# Substitutions in a minibinder against the HigB toxin

The target is a HigB family toxin from a type II toxin-antitoxin system of Enterobacterales: MRLIGKQRLQVLSGTNPETDVWLSAWVAELTNAYWKDAKGVLDAFPRAQQIDNLCYVFFVRGIKSQGIKVTFQFERSIAVINQVVSK

The starting design is a 92-residue minibinder: SLSAFELLLPKMFKMKGDEVVELLEKKGKDEKYATLAIFYFAHKMEEGEVEEARKVLRELKELAKKEEEEMREFLEDAIEFMEEVIEEKEAQ

Here is the predicted structure of the unmutated complex.
């Protein structure tokens, strides 16, 4: 999918090596994804929080205190990174 | 809670580009409306409504000139995407 707003992930970069590895893998998986709906997202990331059909929170290394809020447009293969969330 | 996208997108897709521009002039600093504008652009390009999509692109360019730091970088990334979509369509 086309990722818009990847620069927002900079707040997570360089904080620890495990987060950097997870972020690199997560970005690669979203970039190479062809998800058509929520099923595609949740099959790949079963622990993601679904807010609605288009909007999801991905927990960094599965830790609920840090998340990445993403809004999808599946028909055009767009993923907008809205916010990095804490707590 | 219910996302603004699920409520607003069907309504926005029925709007004319000038109506979306007016909304962005009032609320374009709200990130949700910037995201909605990106989706409106992509939807109108898919429908072949290139002029309606260009109106939104022009408004996002104006917003980017007024914004700073993180928000400006986000808008510039979105503008780059939109310009690539237009170039691809015009090359066909």
């Amino acid at each position: 999918m086309r990722l818009i707003g990847k620069q927002r992930l900079q707040v997570l970069s360089g904080t620890n090596p495990e987060t950097d590895v997870w972020l690199s893998a997560w970005v690669a998986e979203l970039t190479n994804a062809y998800w058509k709906d929520a099923k595609g997202v949740l099959d790949a990331f079963p622990r993601a929080q679904q807010i609605d059909n288009l909007c999801y929170v991905f927990f960094v290394r599965g830790i609920k205190s840090q998340g990445i809020k993403v809004t999808f447009q599946f028909e055009r293969s767009i993923a907008v990174i809205n916010q990095v969330v804490s707590k | 809670s219910l996302s603004a996208f699920e409520l607003l997108l069907p309504k926005m897709f029925k709007m004319k580009g000038d109506e979306v521009v007016e909304l962005l002039e009032k609320k374009g600093k709200d990130e949700k409306y910037a995201t909605l504008a990106i989706f409106y652009f992509a939807h109108k390009m898919e429908e072949g409504e290139v002029e309606e999509a260009r109106k939104v692109l022009r408004e996002l360019k104006e917003l980017a000139k007024k914004e700073e730091e993180e928000m400006r970088e986000f808008l510039e990334d979105a503008i780059e995407f939109m310009e690539e979509v237009i170039e691809e369509k015009e090359a066909q």

The site is mostly a face of β-strands, where the target presents I4, T71, I78 and V80. Around this largely nonpolar patch lie its arginines R2, R8 and R76, the amides of Q7, Q73 and N82, and a loop from I51 to L54. Binder helices 3 and 5 cover the strands with F39, F74 and F81, while the binder's N-terminus and helix 1 meet the loop.

All structures and binding effects here come from computation, not measurement. Each mutant is compared with the parent sequence, meaning the best design up to that point.

## The target loop and the R8 edge

The first mutant is E6N+E31W, and predicted binding is reduced. Binder E31 makes a salt bridge to target R8 and a hydrogen bond to N82; tryptophan gives up both to lie against target K69 and N82. Asparagine at binder position 6 removes a like charge near target D52 but loses the hydrogen bond to N53. Either loss could matter, and the starting design stays the parent.

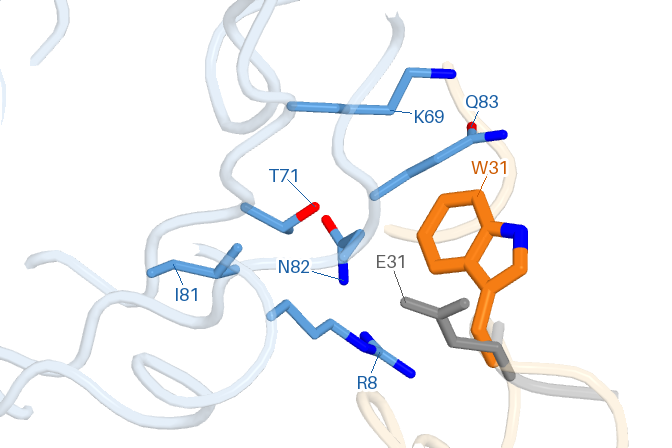
Binder E31W near target R8, K69 and N82, with the old side chain gray, the new one orange and target residues blue. Dashes in these pictures mark polar contacts in a single prediction; the text follows the consensus of the predictions, so the two can differ.

With F5L+E70D, the modelled interaction gets much stronger. Binder L5 rests on target T71 as phenylalanine does, and binder D70 keeps the salt bridge to target R8. Binder E6 adds contact with target N53, but the contacts hardly explain so large a gain. Both substitutions enter the parent sequence.

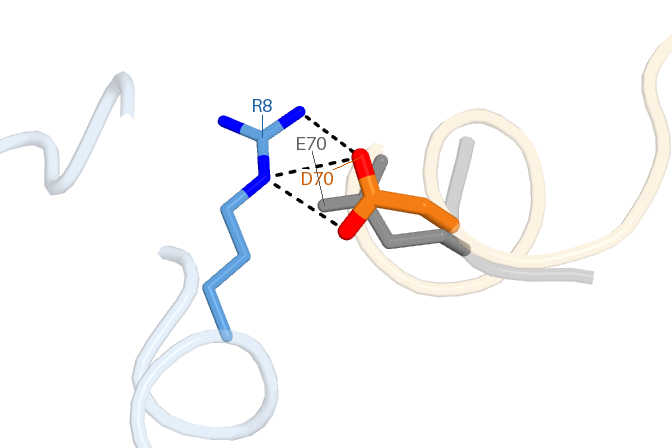
Binder E70D beside target R8.

## The backbone at target G5 and the binder's N-terminus

T35H+D77T is predicted to be very harmful. In the parent, binder T35 fits against target T71 and V80 and hydrogen-bonds to N82, while binder D77 touches target I4 and bonds to the G5 backbone. Histidine may be too bulky or threonine too short, but the mutant cannot be placed reliably on the target, so this is conjecture.

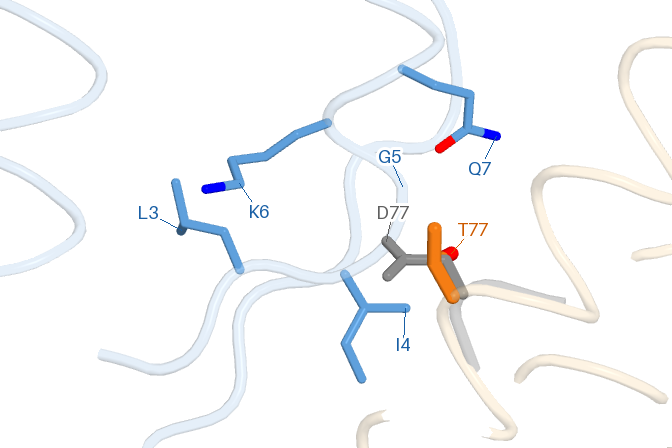
Binder D77T with target I4, G5 and K6.

For S3T+A78S, the modelled interaction gets weaker. Threonine in the binder's N-terminal loop makes fuller contact with target I51, and binder position 78 only grazes target I4 either way. The contacts offer no clear cause, though serine may suit helix 5 less well than alanine.

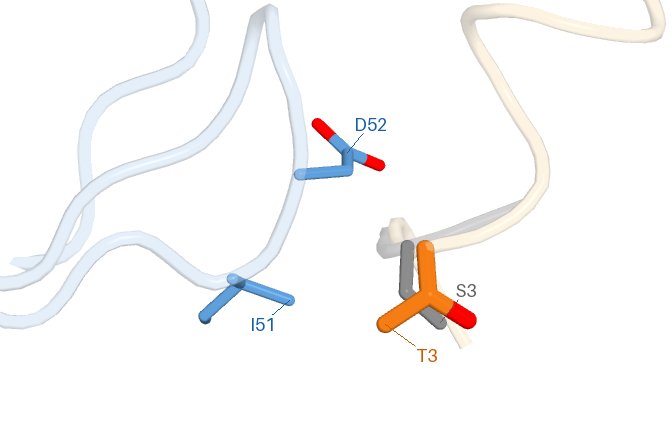
Binder S3T beside target I51 and D52.

S3E+D77E leaves predicted binding essentially unchanged. Binder E3 finds no lasting partner. Binder E77 gives up contact with target I4 but bonds to the backbone of both G5 and K6, suggesting that either carboxylate can serve here. Neither substitution is kept.

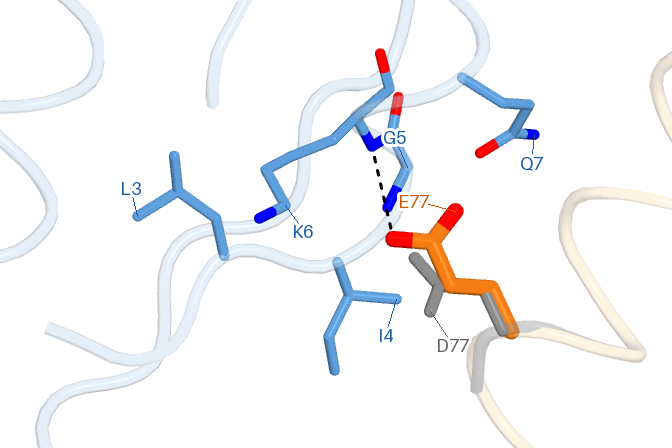
Binder D77E with target I4, G5 and K6.

## The strand face and its borders

The next mutant, L2F+F39Q, has sharply reduced predicted binding. Binder F39, on helix 3, spreads over target T71, F72, Q73 and V80. Glutamine stays against Q73 and bonds to the F72 backbone, but leaves T71 and V80. The lost nonpolar cover is the likely cost, although binder F2 also takes up a new position against target K69 and N82.

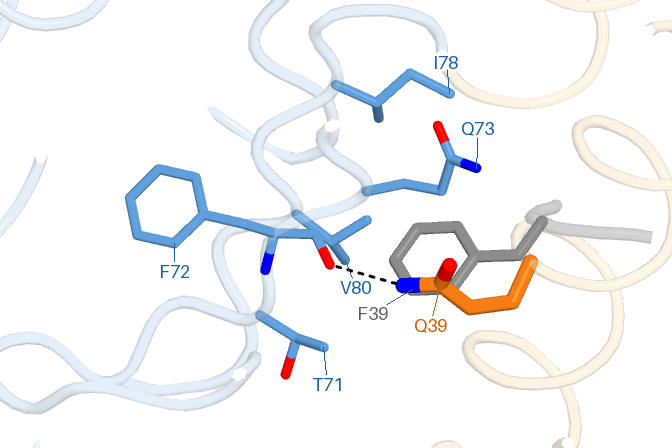
Binder F39Q over target T71, F72, Q73 and V80.

L2S+L9E is predicted to be harmless, with no real gain. Binder S2 meets target I51, and E9 on helix 1 hydrogen-bonds to target Q73. Such peripheral polar contacts may do little more than replace those made with water. The parent sequence stands.

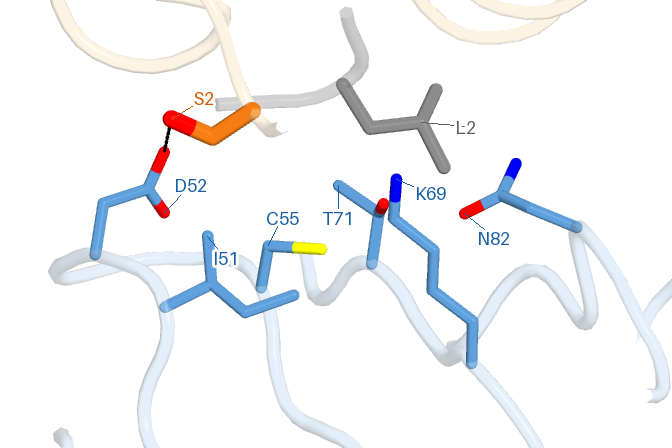
Binder L2S with target residues including I51 and D52.

With E31Y+F74V, the modelled interaction gets much weaker. Binder F74, on helix 5, spans target I4, G5, R8 and V80, whereas valine reaches only R8. Binder Y31 bonds to target Q83 but forfeits the R8 salt bridge and the N82 hydrogen bond. Nonpolar burial and charge pairing go together, so their costs cannot be separated.

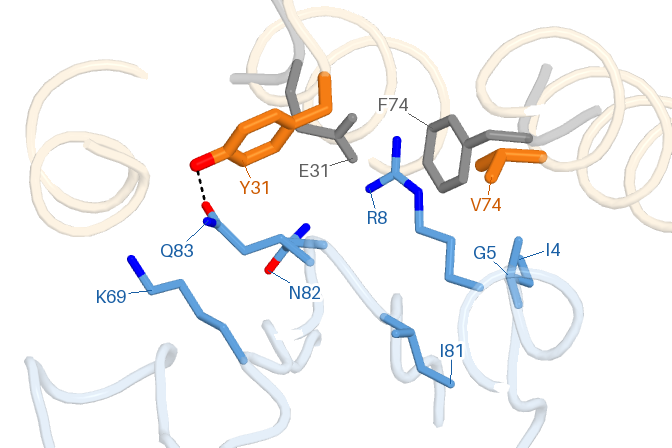
Binder E31Y+F74V with target I4, R8, N82 and Q83.

E31S+D77L greatly reduces predicted binding. No dependable bound arrangement emerges, so we can reason only from the parent. Serine lacks the charge that pairs with target R8, and a leucine side chain cannot hydrogen-bond to the target's G5 backbone.

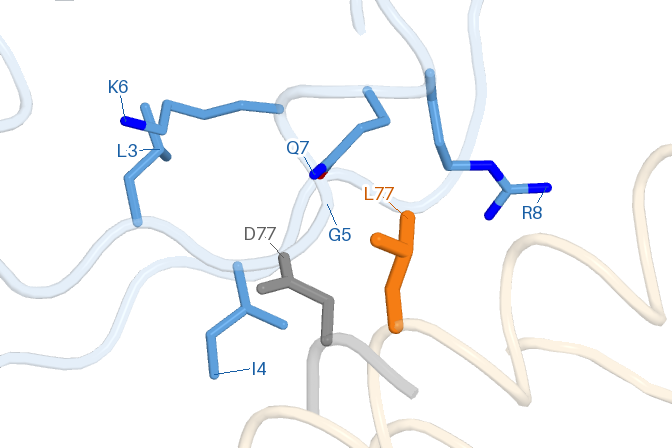
Binder D77L with the target segment from L3 to R8.

Predicted binding is about the same for E31D+A42G, which is not carried forward. Binder D31 preserves both the salt bridge to target R8 and the bond to N82, suggesting that charge matters more than length here. Binder G42 only brushes target R76, while binder I38 picks up target V80 and the F39 backbone bonds to target Q73, perhaps in compensation.

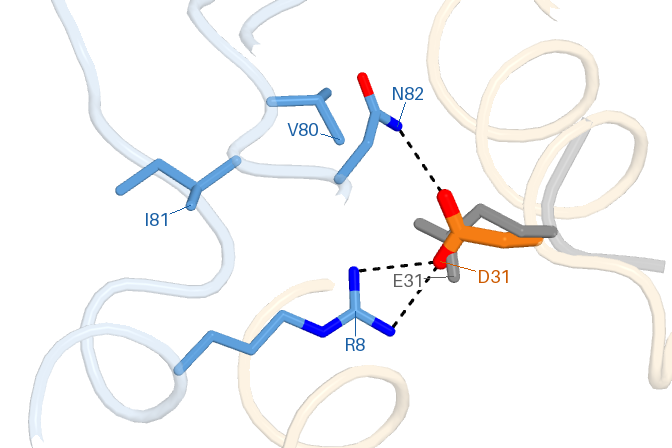
Binder E31D near target R8 and N82.

F39R+D70E is predicted to be strongly harmful. Binder R39 lies against target L54 and T71, abandoning F72, Q73 and V80. Binder E70 no longer pairs with target R8, and helix 1 loses contacts with target T71 and N53. Arginine looks a poor match for this nonpolar patch, but the return to glutamate may share the blame.

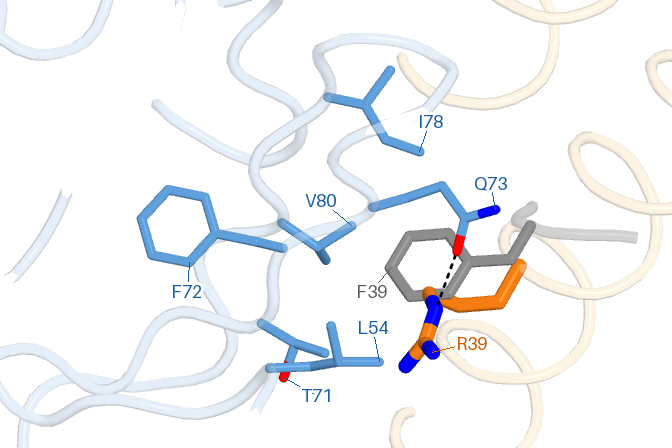
Binder F39R with target L54, T71, F72 and V80.

In the E73S+F74D mutant, the modelled interaction again gets far weaker. Binder S73 hydrogen-bonds to target Q7, and binder D74 forms a salt bridge with target R8. However, the ring that covers target I4, G5 and V80 is gone, and binder E31 loses its bonds to target R8 and N82. The new salt bridge seems merely to replace an existing one, at the price of nonpolar burial.

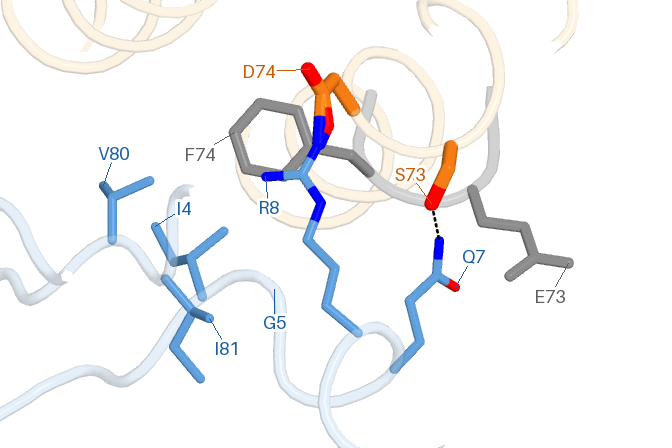
Binder E73S+F74D with target I4, Q7, R8 and V80.

L2D+T35Q makes little difference to predicted binding, and the parent is retained. Binder position 2 still only skims target D52. Binder Q35 reproduces threonine's contacts with target T71 and V80 and its bond to N82, so a longer, flexible side chain appears to fit. Binder L5 leaves target T71 and binder E31 leaves target N82 with no evident net cost.

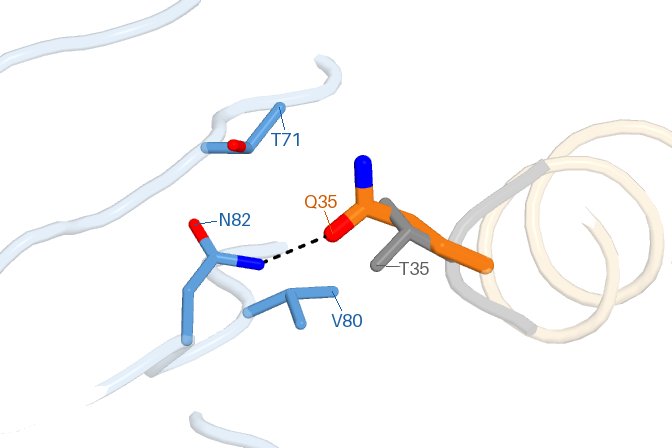
Binder T35Q with target T71, V80 and N82.

## Around target T71, Q7 and R76

L5V+E73L is predicted to be helpful. Binder V5 maintains contact with target T71, and L73 on helix 5 settles against target Q7, which the parent's glutamate scarcely reaches. The binder's S3 backbone also gains a bond to target D52. A closer fit at Q7 is a plausible cause, though either substitution could be responsible. This mutant becomes the parent sequence.

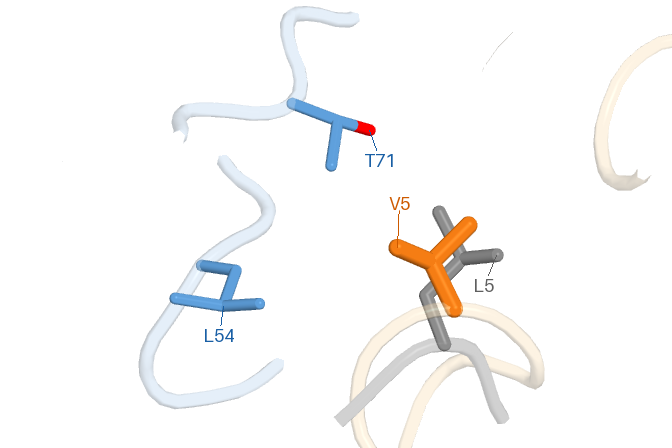
Binder L5V near target L54 and T71.

With A42G+E46K, predicted binding is effectively unchanged. Lysine replaces binder E46's salt bridge to target R76 with a like-charge neighbour, while the binder's G42 backbone bonds to that arginine. Either the salt bridge is worth little or the new contacts, including binder I38 against target V80, offset its loss. Neither substitution is kept.

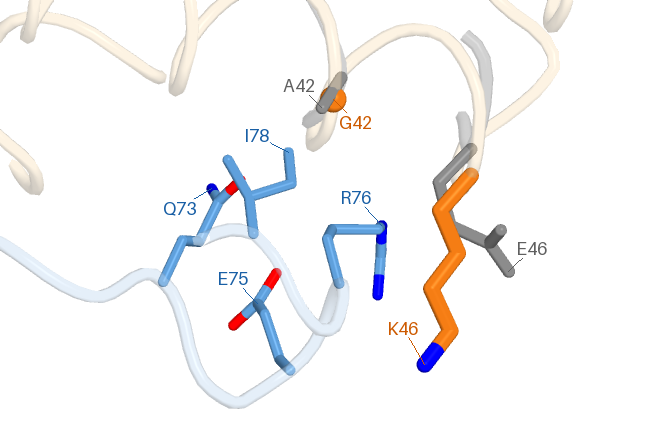
Binder A42G+E46K with target Q73, E75 and R76.

The modelled interaction gets weaker with V5F+E69G. Binder F5 touches target C55 as well as T71, but the N-terminal contacts rearrange and binder F39 loses target F72. Binder position 69 has no stable target contact before or after. The ring may disturb how the binder sits, or glycine may destabilize helix 5.

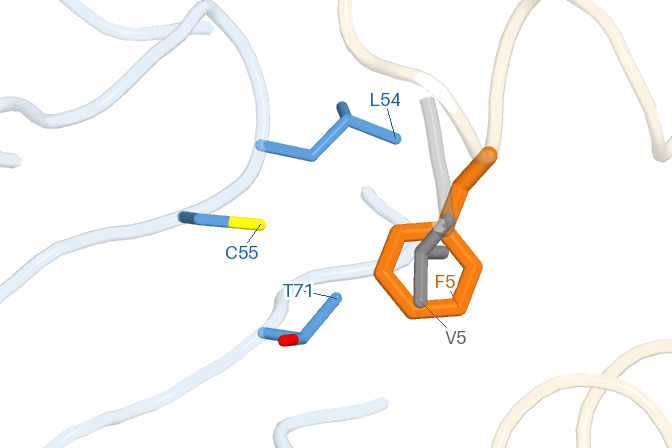
Binder V5F with target L54, C55 and T71.

For F39L+D70R, predicted binding is greatly reduced. Binder L39 only grazes target T71, Q73 and V80, so hydrophobicity without the ring's reach seems insufficient. Binder R70 loses target R8, as expected of like charges, and binder E31 lets go of target N82. Both substitutions may contribute.

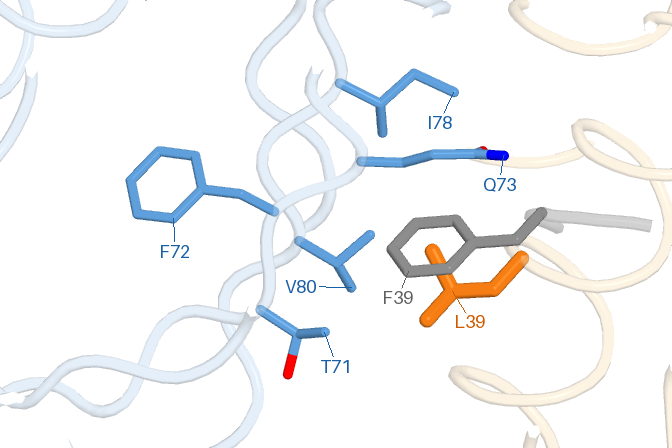
Binder F39L over target T71, Q73, I78 and V80.

## The whole interface

The best design is the parent produced by F5L+E70D followed by L5V+E73L. It differs from the start by F5V+E70D+E73L, and its predicted binding is much improved: SLSAVELLLPKMFKMKGDEVVELLEKKGKDEKYATLAIFYFAHKMEEGEVEEARKVLRELKELAKKEEEDMRLFLEDAIEFMEEVIEEKEAQ

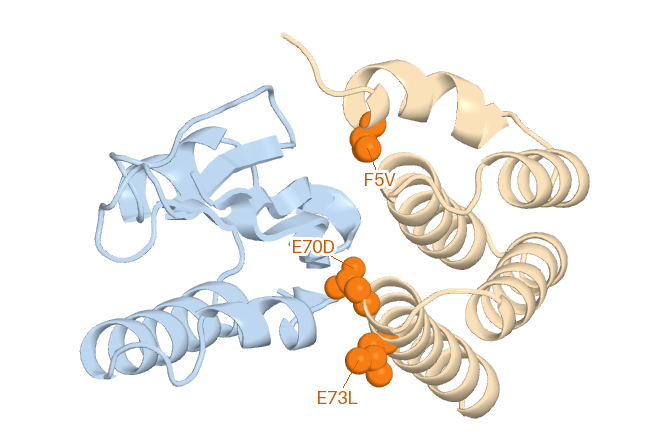
The final complex, with the target pale blue, the binder pale orange and the side chains that differ from the start as orange spheres.

The predictions favor a binder that covers the target's strands with aromatic rings: F39 over target T71, F72, Q73, I78 and V80, and F74 over target I4, G5, R8 and V80. Every mutant that replaces either ring with an aliphatic, polar or charged side chain fares far worse, though always alongside a second substitution. Binder I38, F81 and E84 extend the interface across target I4 and R2 but are untested.

Around this core, the predictions favor acids: glutamate or aspartate at binder position 31 and aspartate at 70 for target R8, and either acid at 77 for the target's G5 backbone. Binder position 35 accepts threonine or glutamine, each combining nonpolar contact with a bond to target N82. A modest aliphatic residue at binder position 5 and leucine at 73 accompany the predicted gains, while the positions facing target R76 appear tolerant. The changes to avoid are removing the acids at 31, 70 or 77, and trading a central ring for a new hydrogen bond or salt bridge.